Interviewer: What is the target?

Designer: A Nocardia protein containing a CGNR zinc finger domain. The site spans a loop near its N-terminus, neighbouring helices and strands, and a loop further along. Nothing here has been made or tested; structures and outcomes alike are computed.

Interviewer: The target sequence is: MVSVFTFVSGNLALDFAGTVKERETGFVDLLTTPGALDEWLVVAGLLDRAPGCDATDFTAAVALREAVYRLAVAALTGEPWRDTDRELVNRTARGSKPVLGLRPDGGIDRGGDCDNALALIATEAVELLGGPDRARIKQCGRDACTRLYIDTSRAGSRRWCDMALCGNRAKSASFRARHGEQ

The starting 63-residue minibinder is: DRYEEAFRAAAEEYYREYRRLLREEEEEGIDNSDEIEHVRYNYRRFRRRNPRFWPRYRPLGPI

This is the structural model for those sequences.
């Protein structure tokens, strides 16, 4: 479990979209159950406790994730947004967000349910897609990888979403080609 | 706590990648400046979202 979720996209909504790997080939969905969604929401820092997502919550989360992915891909390819995707993200973003509170011991309590967490994710998607960082959205340069990320490099030259996996594989393939291995 | 364990595993991914990139620069002479800045950017975002799990004195190096 511990190494399954990664947060390398530079944006919460894109990290959420990244819970599906290799969308064009293997379509490896890391959100396998409502329990996996609970874990992702906690590890992503949206809630302090698992909200106990049910099947309805899970269906809503998957629908939101796919809408975010399609909107982001449309943005980077210069295609118009589907109205249904845009409207779903907008409706979800209008929901109540997790409630923050100060604990007596000086810590922060993040409380809420799955809908609250999804509303926060959708809000991040609206800010990304409607703001200047839209122009920095890229998709990983490795053919099988489909992870979306924010290119924060000064020259806009970053090509890989996950250095440990995607960047390393690309460099290893290039090394083998140069040295005649394979 | 399994959520703390999952947090720690995710956090360690940044550290492993950072160290790997530094080794690559030393051993192969590759300029990984953009890759290192990407790791730092994502690490800072992840850290800010997870203050309760953040190990206060864990040496993650000069990320």
């Amino acid at each position: 479990m511990v190494s399954v979720f990664t947060f390398v996209s530079g944006n919460l909504a894109l990290d959420f979209a990244g819970t599906v790997k290799e969308r064009e080939t293997g379509f490896v969905d890391l959100l396998t159950t409502p329990g996996a969604l609970d874990e992702w929401l906690v590890v992503a820092g949206l809630l302090d406790r698992a909200p106990g997502c049910d099947a309805t919550d899970f269906t809503a989360a998957v629908a939101l994730r796919e809408a975010v992915y399609r909107l982001a891909v449309a943005a980077l390819t210069g295609e118009p947004w589907r109205d249904t995707d845009r409207e779903l993200v907008n409706r979800t973003a209008r929901g109540s967000k997790p409630v923050l509170g100060l604990r007596p011991d000086g810590g922060i309590d993040r409380g809420g349910d799955c809908d609250n967490a999804l509303a926060l994710i959708a809000t991040e998607a609206v800010e990304l897609l409607g703001g200047p960082d839209r122009a920095r959205i890229k998709q990983c340069g490795r053919d099988a990888c489909t992870r979306l990320y924010i290119d924060t490099s000064r020259a806009g030259s970053r090509r890989w979403c996950d250095m440990a996996l995607c960047g390393n594989r690309a460099k290893s393939a290039s090394f083998r080609a140069r040295h005649g291995e394979q | 706590d399994r959520y703390e364990e999952a947090f720690r595993a995710a956090a360690e991914e940044y550290y492993r990648e950072y160290r790997r990139l530094l080794r690559e620069e030393e051993e192969e002479g590759i300029d990984n400046s953009d890759e290192i800045e990407h790791v730092r950017y994502n690490y800072r975002r992840f850290r800010r979202r997870n203050p309760r799990f953040w190990p206060r004195y864990r040496p993650l190096g000069p990320i």

Call the best design so far the template. How would binding shift with Tyr14→Lys, Glu24→Asp and Phe46→Arg?

Designer: It would likely weaken, with no reliable pose. The binder's Tyr14 and Phe46 both rest against target Phe7, so replacing these rings with charges may remove hydrophobic support.

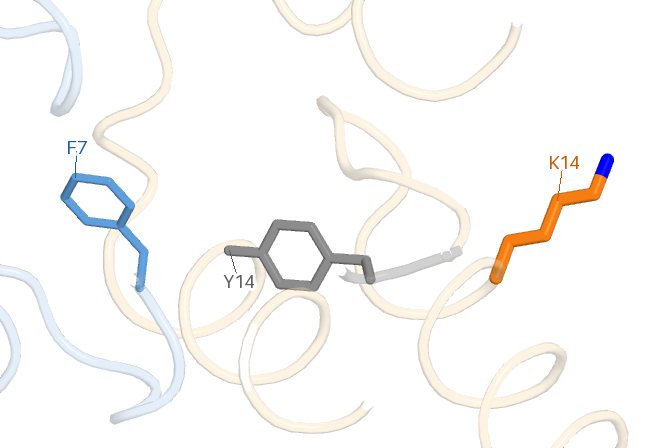
Tyr14→Lys overlaid on the earlier pose near target Phe7, with the old side chain gray, the new orange and the target blue. Here and below, any dashes link polar atoms that lie close in one sampled model; a bond that most other predictions lack is treated as absent in the text.

Interviewer: Does Asp34→Arg, Phe46→Met and Arg48→Trp bind more tightly than the template?

Designer: No; predicted binding is weaker, and the placement uncertain. The binder's Asp34 normally meets target Ser153, in an arginine-rich loop that might repel another arginine.

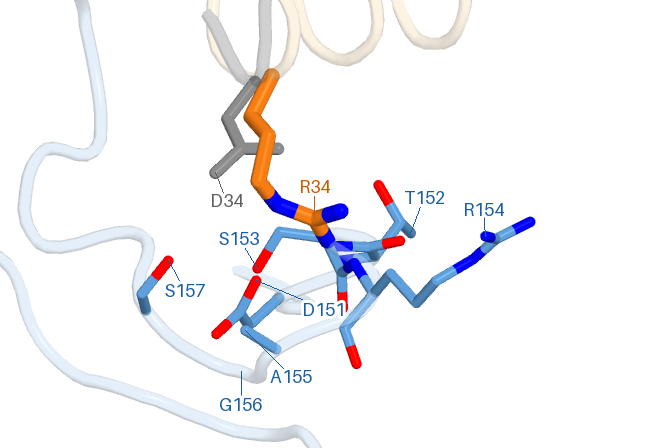
Asp34→Arg overlaid on the earlier pose near target Ser153 and Arg154.

Interviewer: Do Phe7→Leu, Asn42→Leu and Phe53→Arg hurt?

Designer: Yes, the prediction worsens, again without a dependable pose. The binder's Asn42 hydrogen-bonds to the backbone of target Val8 and Gly10, which leucine's side chain cannot do. The two replaced phenylalanines only graze the target but might support the fold.

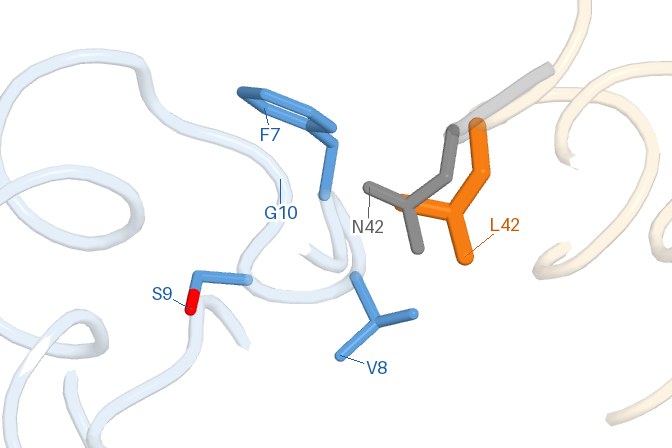
Asn42→Leu beside target Val8 and Gly10.

Interviewer: Is Ala10→Asn with Ser33→Arg better or worse?

Designer: Better in the model, so it becomes the template. The binder's Asn10 trades alanine's contact with target Phe7 for a hydrogen bond to the target's Phe5 backbone. That may outweigh placing Arg33 near the target's like-charged Arg154, though neither change is isolated.

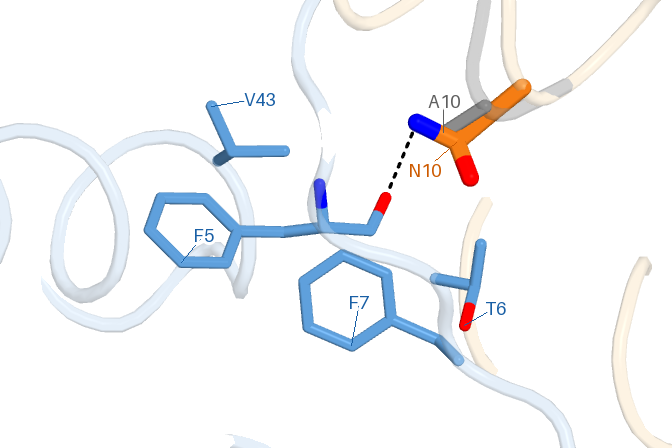
Ala10→Asn beside target Phe5 and Phe7.

Interviewer: What would Glu17→Thr, His38→Gln and Pro51→Ser do?

Designer: Probably strengthen binding, and all three carry forward. Thr17 gives up a backbone hydrogen bond to target Ala164 but nestles against both it and Met163. Gln38 keeps histidine's hydrogen bond to target Arg158 while losing those to the backbone. Ser51 leaves target Arg110 and brushes Ile108. The credit can't be divided.

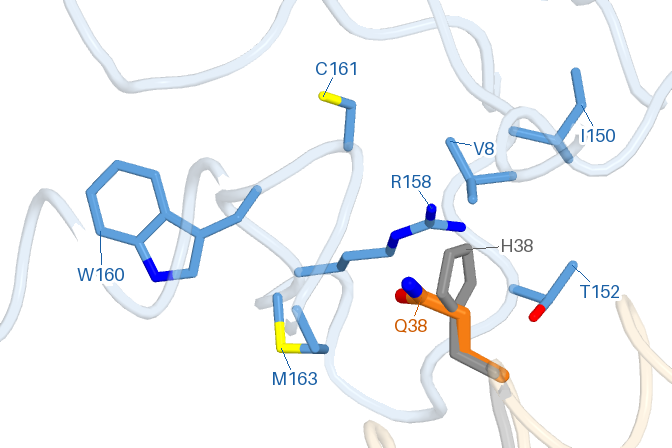
His38→Gln beside target Val8, Arg158 and Cys161.

Interviewer: Does Asp34→Asn with Arg45→Lys bind more tightly?

Designer: No, it is predicted to be far weaker. Neutral Asn34 still touches target Ser153 but loses the salt bridge to Arg154. Lys45 loses arginine's bridge to target Asp15 and scarcely reaches Gly10. Losing both charge pairs plausibly explains the drop.

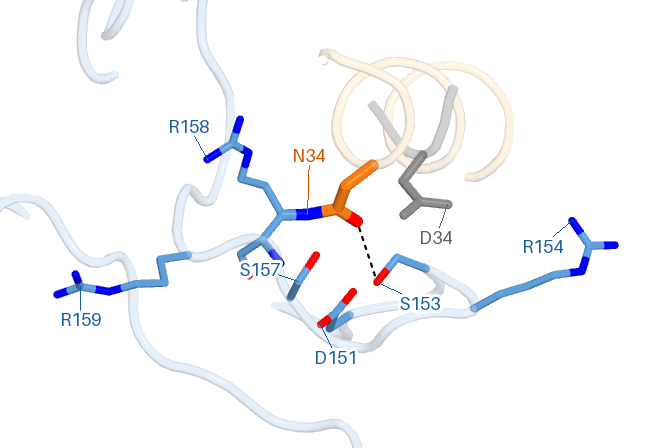
Asp34→Asn beside target Ser153 and Arg154.

Interviewer: Do Arg33→Thr and Tyr41→Lys hurt?

Designer: Yes, modelled binding falls. Thr33 removes a like-charge pairing with target Arg154, and Lys41 hydrogen-bonds to target Thr152. But tyrosine's packing and hydrogen bond at target Gly10 disappear, and may matter more.

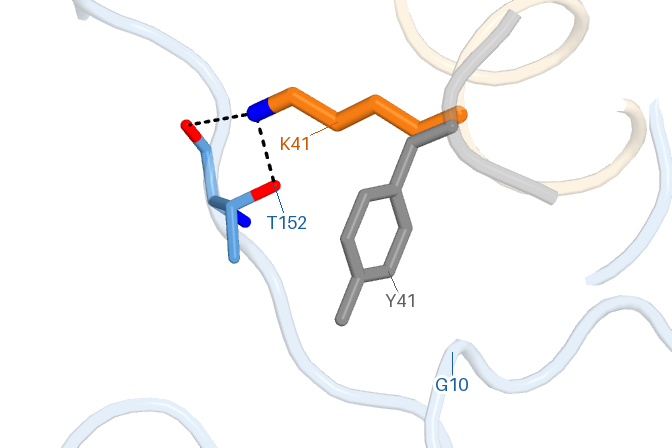
Tyr41→Lys beside target Gly10 and Thr152.

Interviewer: Would Arg2→Glu with Asn42→Asp be better or worse to order?

Designer: Much worse, by prediction, and the pose moves. Glu2 loses contact with target Met1. Asp42 abandons target Val8 for a salt bridge with Arg158, landing near the like-charged Asp162. Unlike asparagine, aspartate has no side-chain hydrogen to donate to a backbone carbonyl.

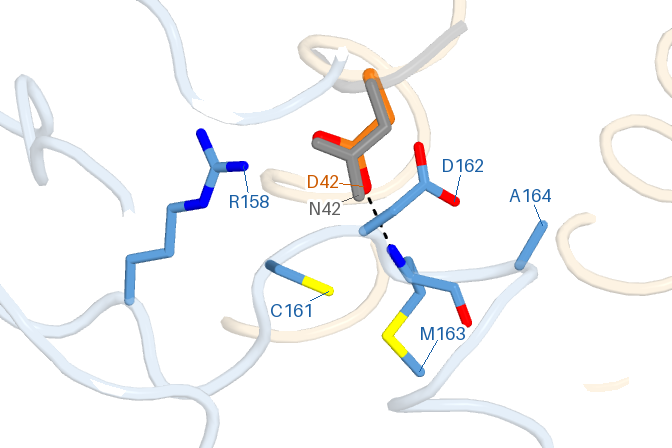
Asn42→Asp near target Arg158 and Asp162, with the old binder overlaid on the new pose.

Interviewer: How would binding respond to Asn10→Glu, Thr17→Phe and Gln38→Tyr?

Designer: It would likely weaken. Glu10 loses the bond to target Phe5. Both new rings find contacts around target Ala164, but the binder shifts, and its Tyr14 lets go of the target's Phe7 backbone. The rings may be too bulky for the original fit.

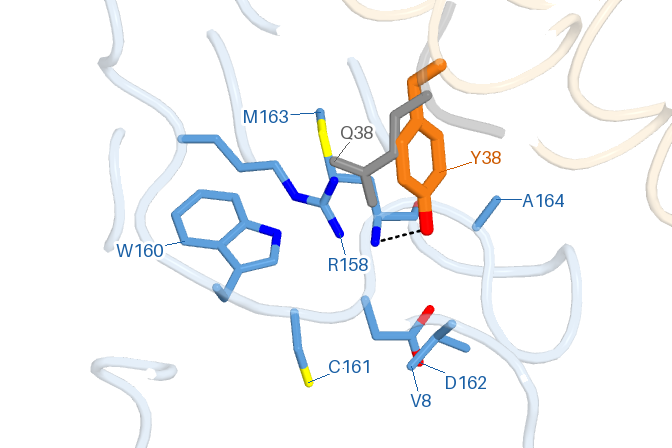
Gln38→Tyr beside target Arg158, Met163 and Ala164.

Interviewer: Is Glu13→Gln, Tyr41→Gln and Arg49→Lys a tighter binder?

Designer: No, computed binding is much weaker. Gln13 keeps touching target Ala164, but Gln41 swaps target Gly10 for Thr152, as lysine did. Lys49 loses the salt bridge to target Glu124 and only skims Ala44 and Gly45.

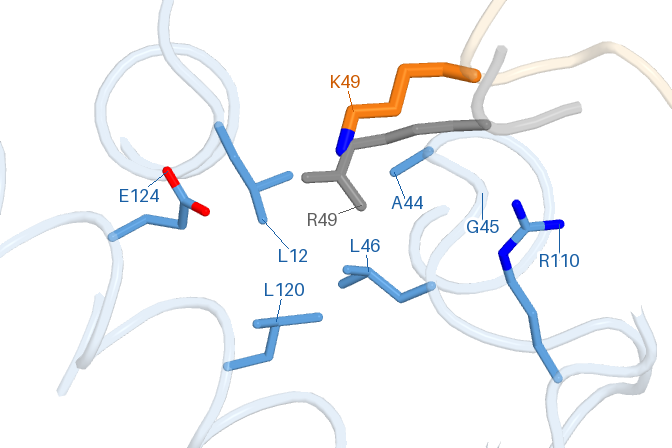
Arg49→Lys near target Ala44, Gly45 and Glu124.

Interviewer: Does Asp34→Thr alone hurt?

Designer: Yes, it is expected to. Threonine hydrogen-bonds to target Ser157 and touches Arg158, but gives up Ser153 and the Arg154 salt bridge. This basic loop seems to prefer a negative charge, consistent with the arginine and asparagine variants.

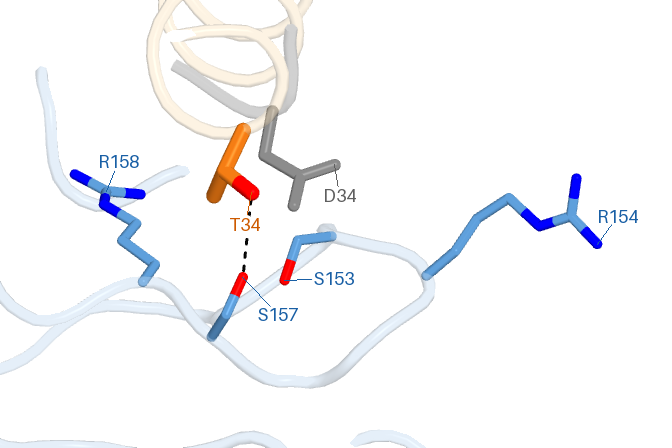
Asp34→Thr beside target Arg154, Ser157 and Arg158.

Interviewer: Better or worse with Arg33→Asp, Arg45→Tyr and Asn50→Leu?

Designer: Far worse in the prediction, with no trustworthy pose. Asp33 might suit target Arg154, but Tyr45 cannot form arginine's salt bridge with target Asp15, nor can leucine's side chain replace Asn50's hydrogen bond to the target's Val43 backbone.

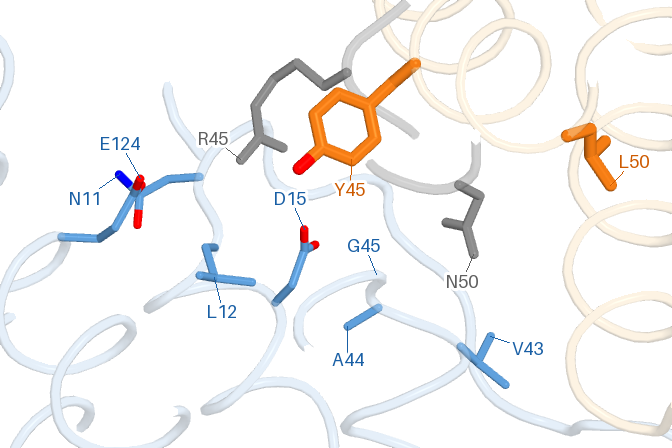
Arg45→Tyr and Asn50→Leu overlaid on the earlier pose near target Asp15 and Val43.

Interviewer: How would Pro55→Ile shift binding?

Designer: It would probably strengthen, giving a new template. Proline has no lasting contact, whereas isoleucine packs against target Asp105. That added surface may be the reason, though contacts also rearrange elsewhere: the binder's Arg2 pairs with target Glu39, Gln38 reaches target Thr152, and Asn50 loses its backbone bond.

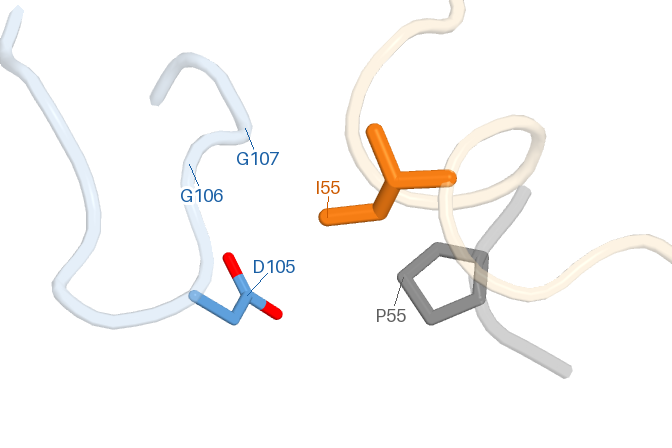
Pro55→Ile beside target Asp105.

Interviewer: Does Arg2→Lys, Arg8→Leu and Trp54→Ala bind more tightly?

Designer: Yes, in the model, and all three are kept. Lys2 preserves the salt bridge to target Glu39, while binder positions 8 and 54 make no steady contact before or after. The contacts don't explain this gain.

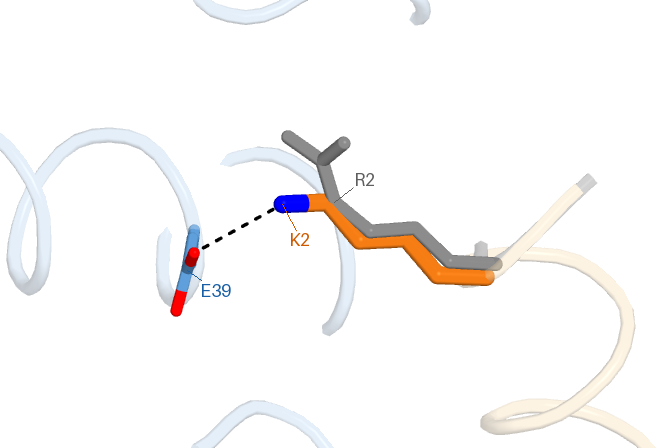
Arg2→Lys beside target Glu39.

Interviewer: Do Ala9→Gln and Arg48→Glu hurt?

Designer: No, predicted binding is essentially unchanged, so the template stays. Gln9 just grazes target Ser3. Position 48 keeps its hydrogen bond to target Arg110 through the binder's backbone, which may be why reversing its charge is tolerated.

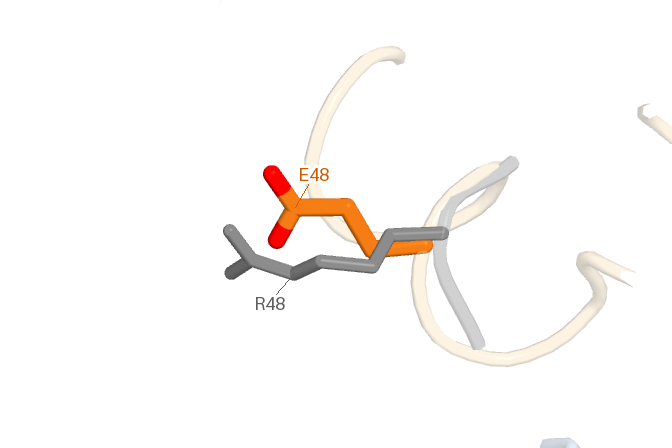
Arg48→Glu, with no target residue close enough to draw.

Interviewer: Is Arg49→Lys by itself better or worse?

Designer: Worse; modelled binding drops. This time lysine retains the salt bridge to target Glu124 and the backbone bond to Arg110, but loses the packing against Ala44, Gly45 and Leu46. Charge alone seems insufficient; arginine's longer reach and flat tip probably matter.

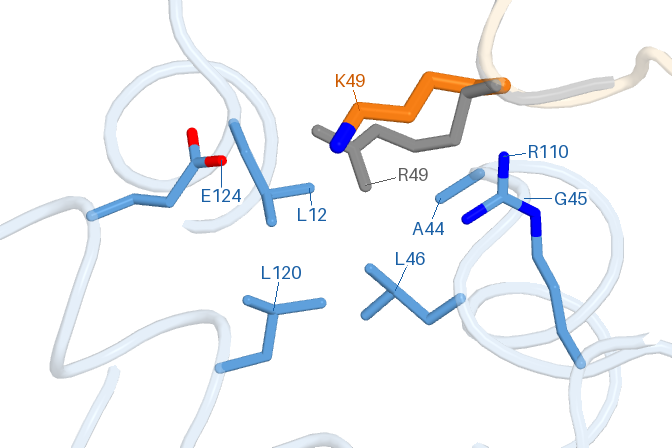
Arg49→Lys near target Ala44, Gly45, Leu46 and Glu124.

Interviewer: What would Ala9→Gln, Glu13→Gln and Leu22→Lys do?

Designer: Binding would probably not shift, and they aren't kept. Gln9 brushes target Ser3, Gln13 sits more snugly against target Ala164, and position 22 stays out of contact. These look like peripheral positions.

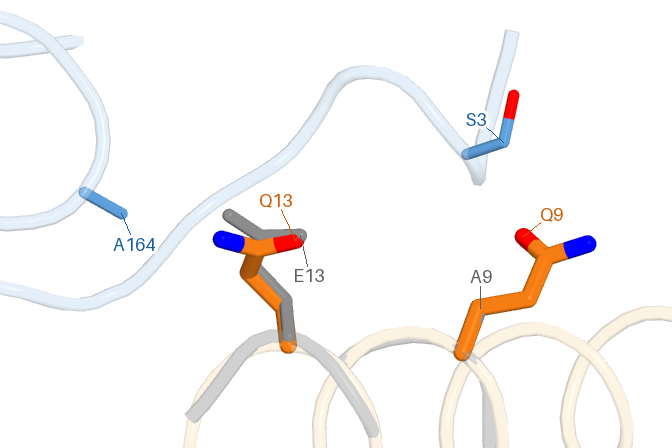
Glu13→Gln and Ala9→Gln near target Ala164 and Ser3.

Interviewer: Does Tyr43→Ala, Arg48→Glu and Pro59→Glu bind more tightly?

Designer: No, the prediction is about the same, so the template stands. Binder positions 43 and 59 have no steady partner either way, and Glu48 again keeps the backbone bond to target Arg110.

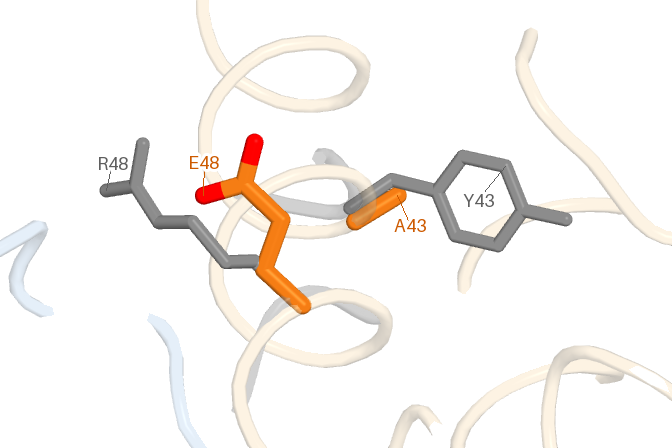
Arg48→Glu and Tyr43→Ala, with no target residue close enough to draw.

Interviewer: Which design comes out best overall?

Designer: The template from the round that adds Lys2, Leu8 and Ala54 to Asn10, Thr17, Arg33, Gln38, Ser51 and Ile55. It is predicted to bind far better than the start, with a confidently modelled interface.

Its sequence is: DKYEEAFLANAEEYYRTYRRLLREEEEEGIDNRDEIEQVRYNYRRFRRRNSRFAIRYRPLGPI

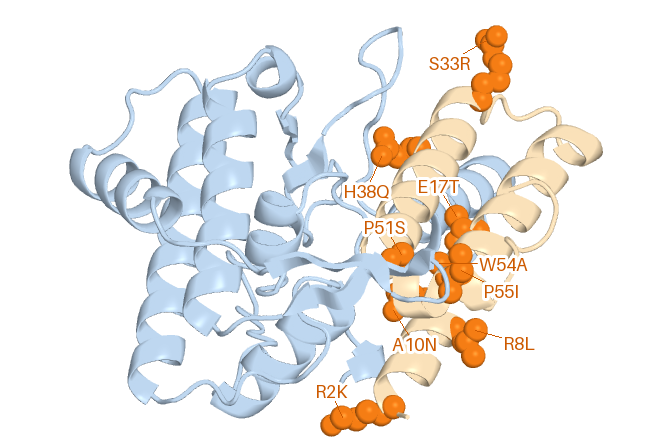
The final complex, with the target pale blue, the binder pale orange and side chains that differ from the start as orange spheres.

Interviewer: What does this target want from a binder?

Designer: Along the target's N-terminal loop, the predictions favor hydrogen bonds to the backbone from the binder's Asn10, Tyr14 and Asn42, with Phe46 against target Phe7 and Tyr41 and Arg45 against target Gly10. They favor compact Thr17 by target Met163 and Ala164, polar Gln38 by target Arg158, and a positive residue at position 2 facing target Glu39. Most of that evidence comes from grouped changes.

Single changes give the clearest preferences: aspartate at 34 beside the target's basic loop, arginine at 49 for both packing and charge, and isoleucine at 55 against target Asp105.

The predictions argue against lysine in place of Arg45 or Arg49, large rings at 17 and 38 together, and giving up contacts with the target's N-terminal loop for new ones elsewhere. Binder positions 9, 13, 22, 43, 48 and 59 appear to leave room for variation.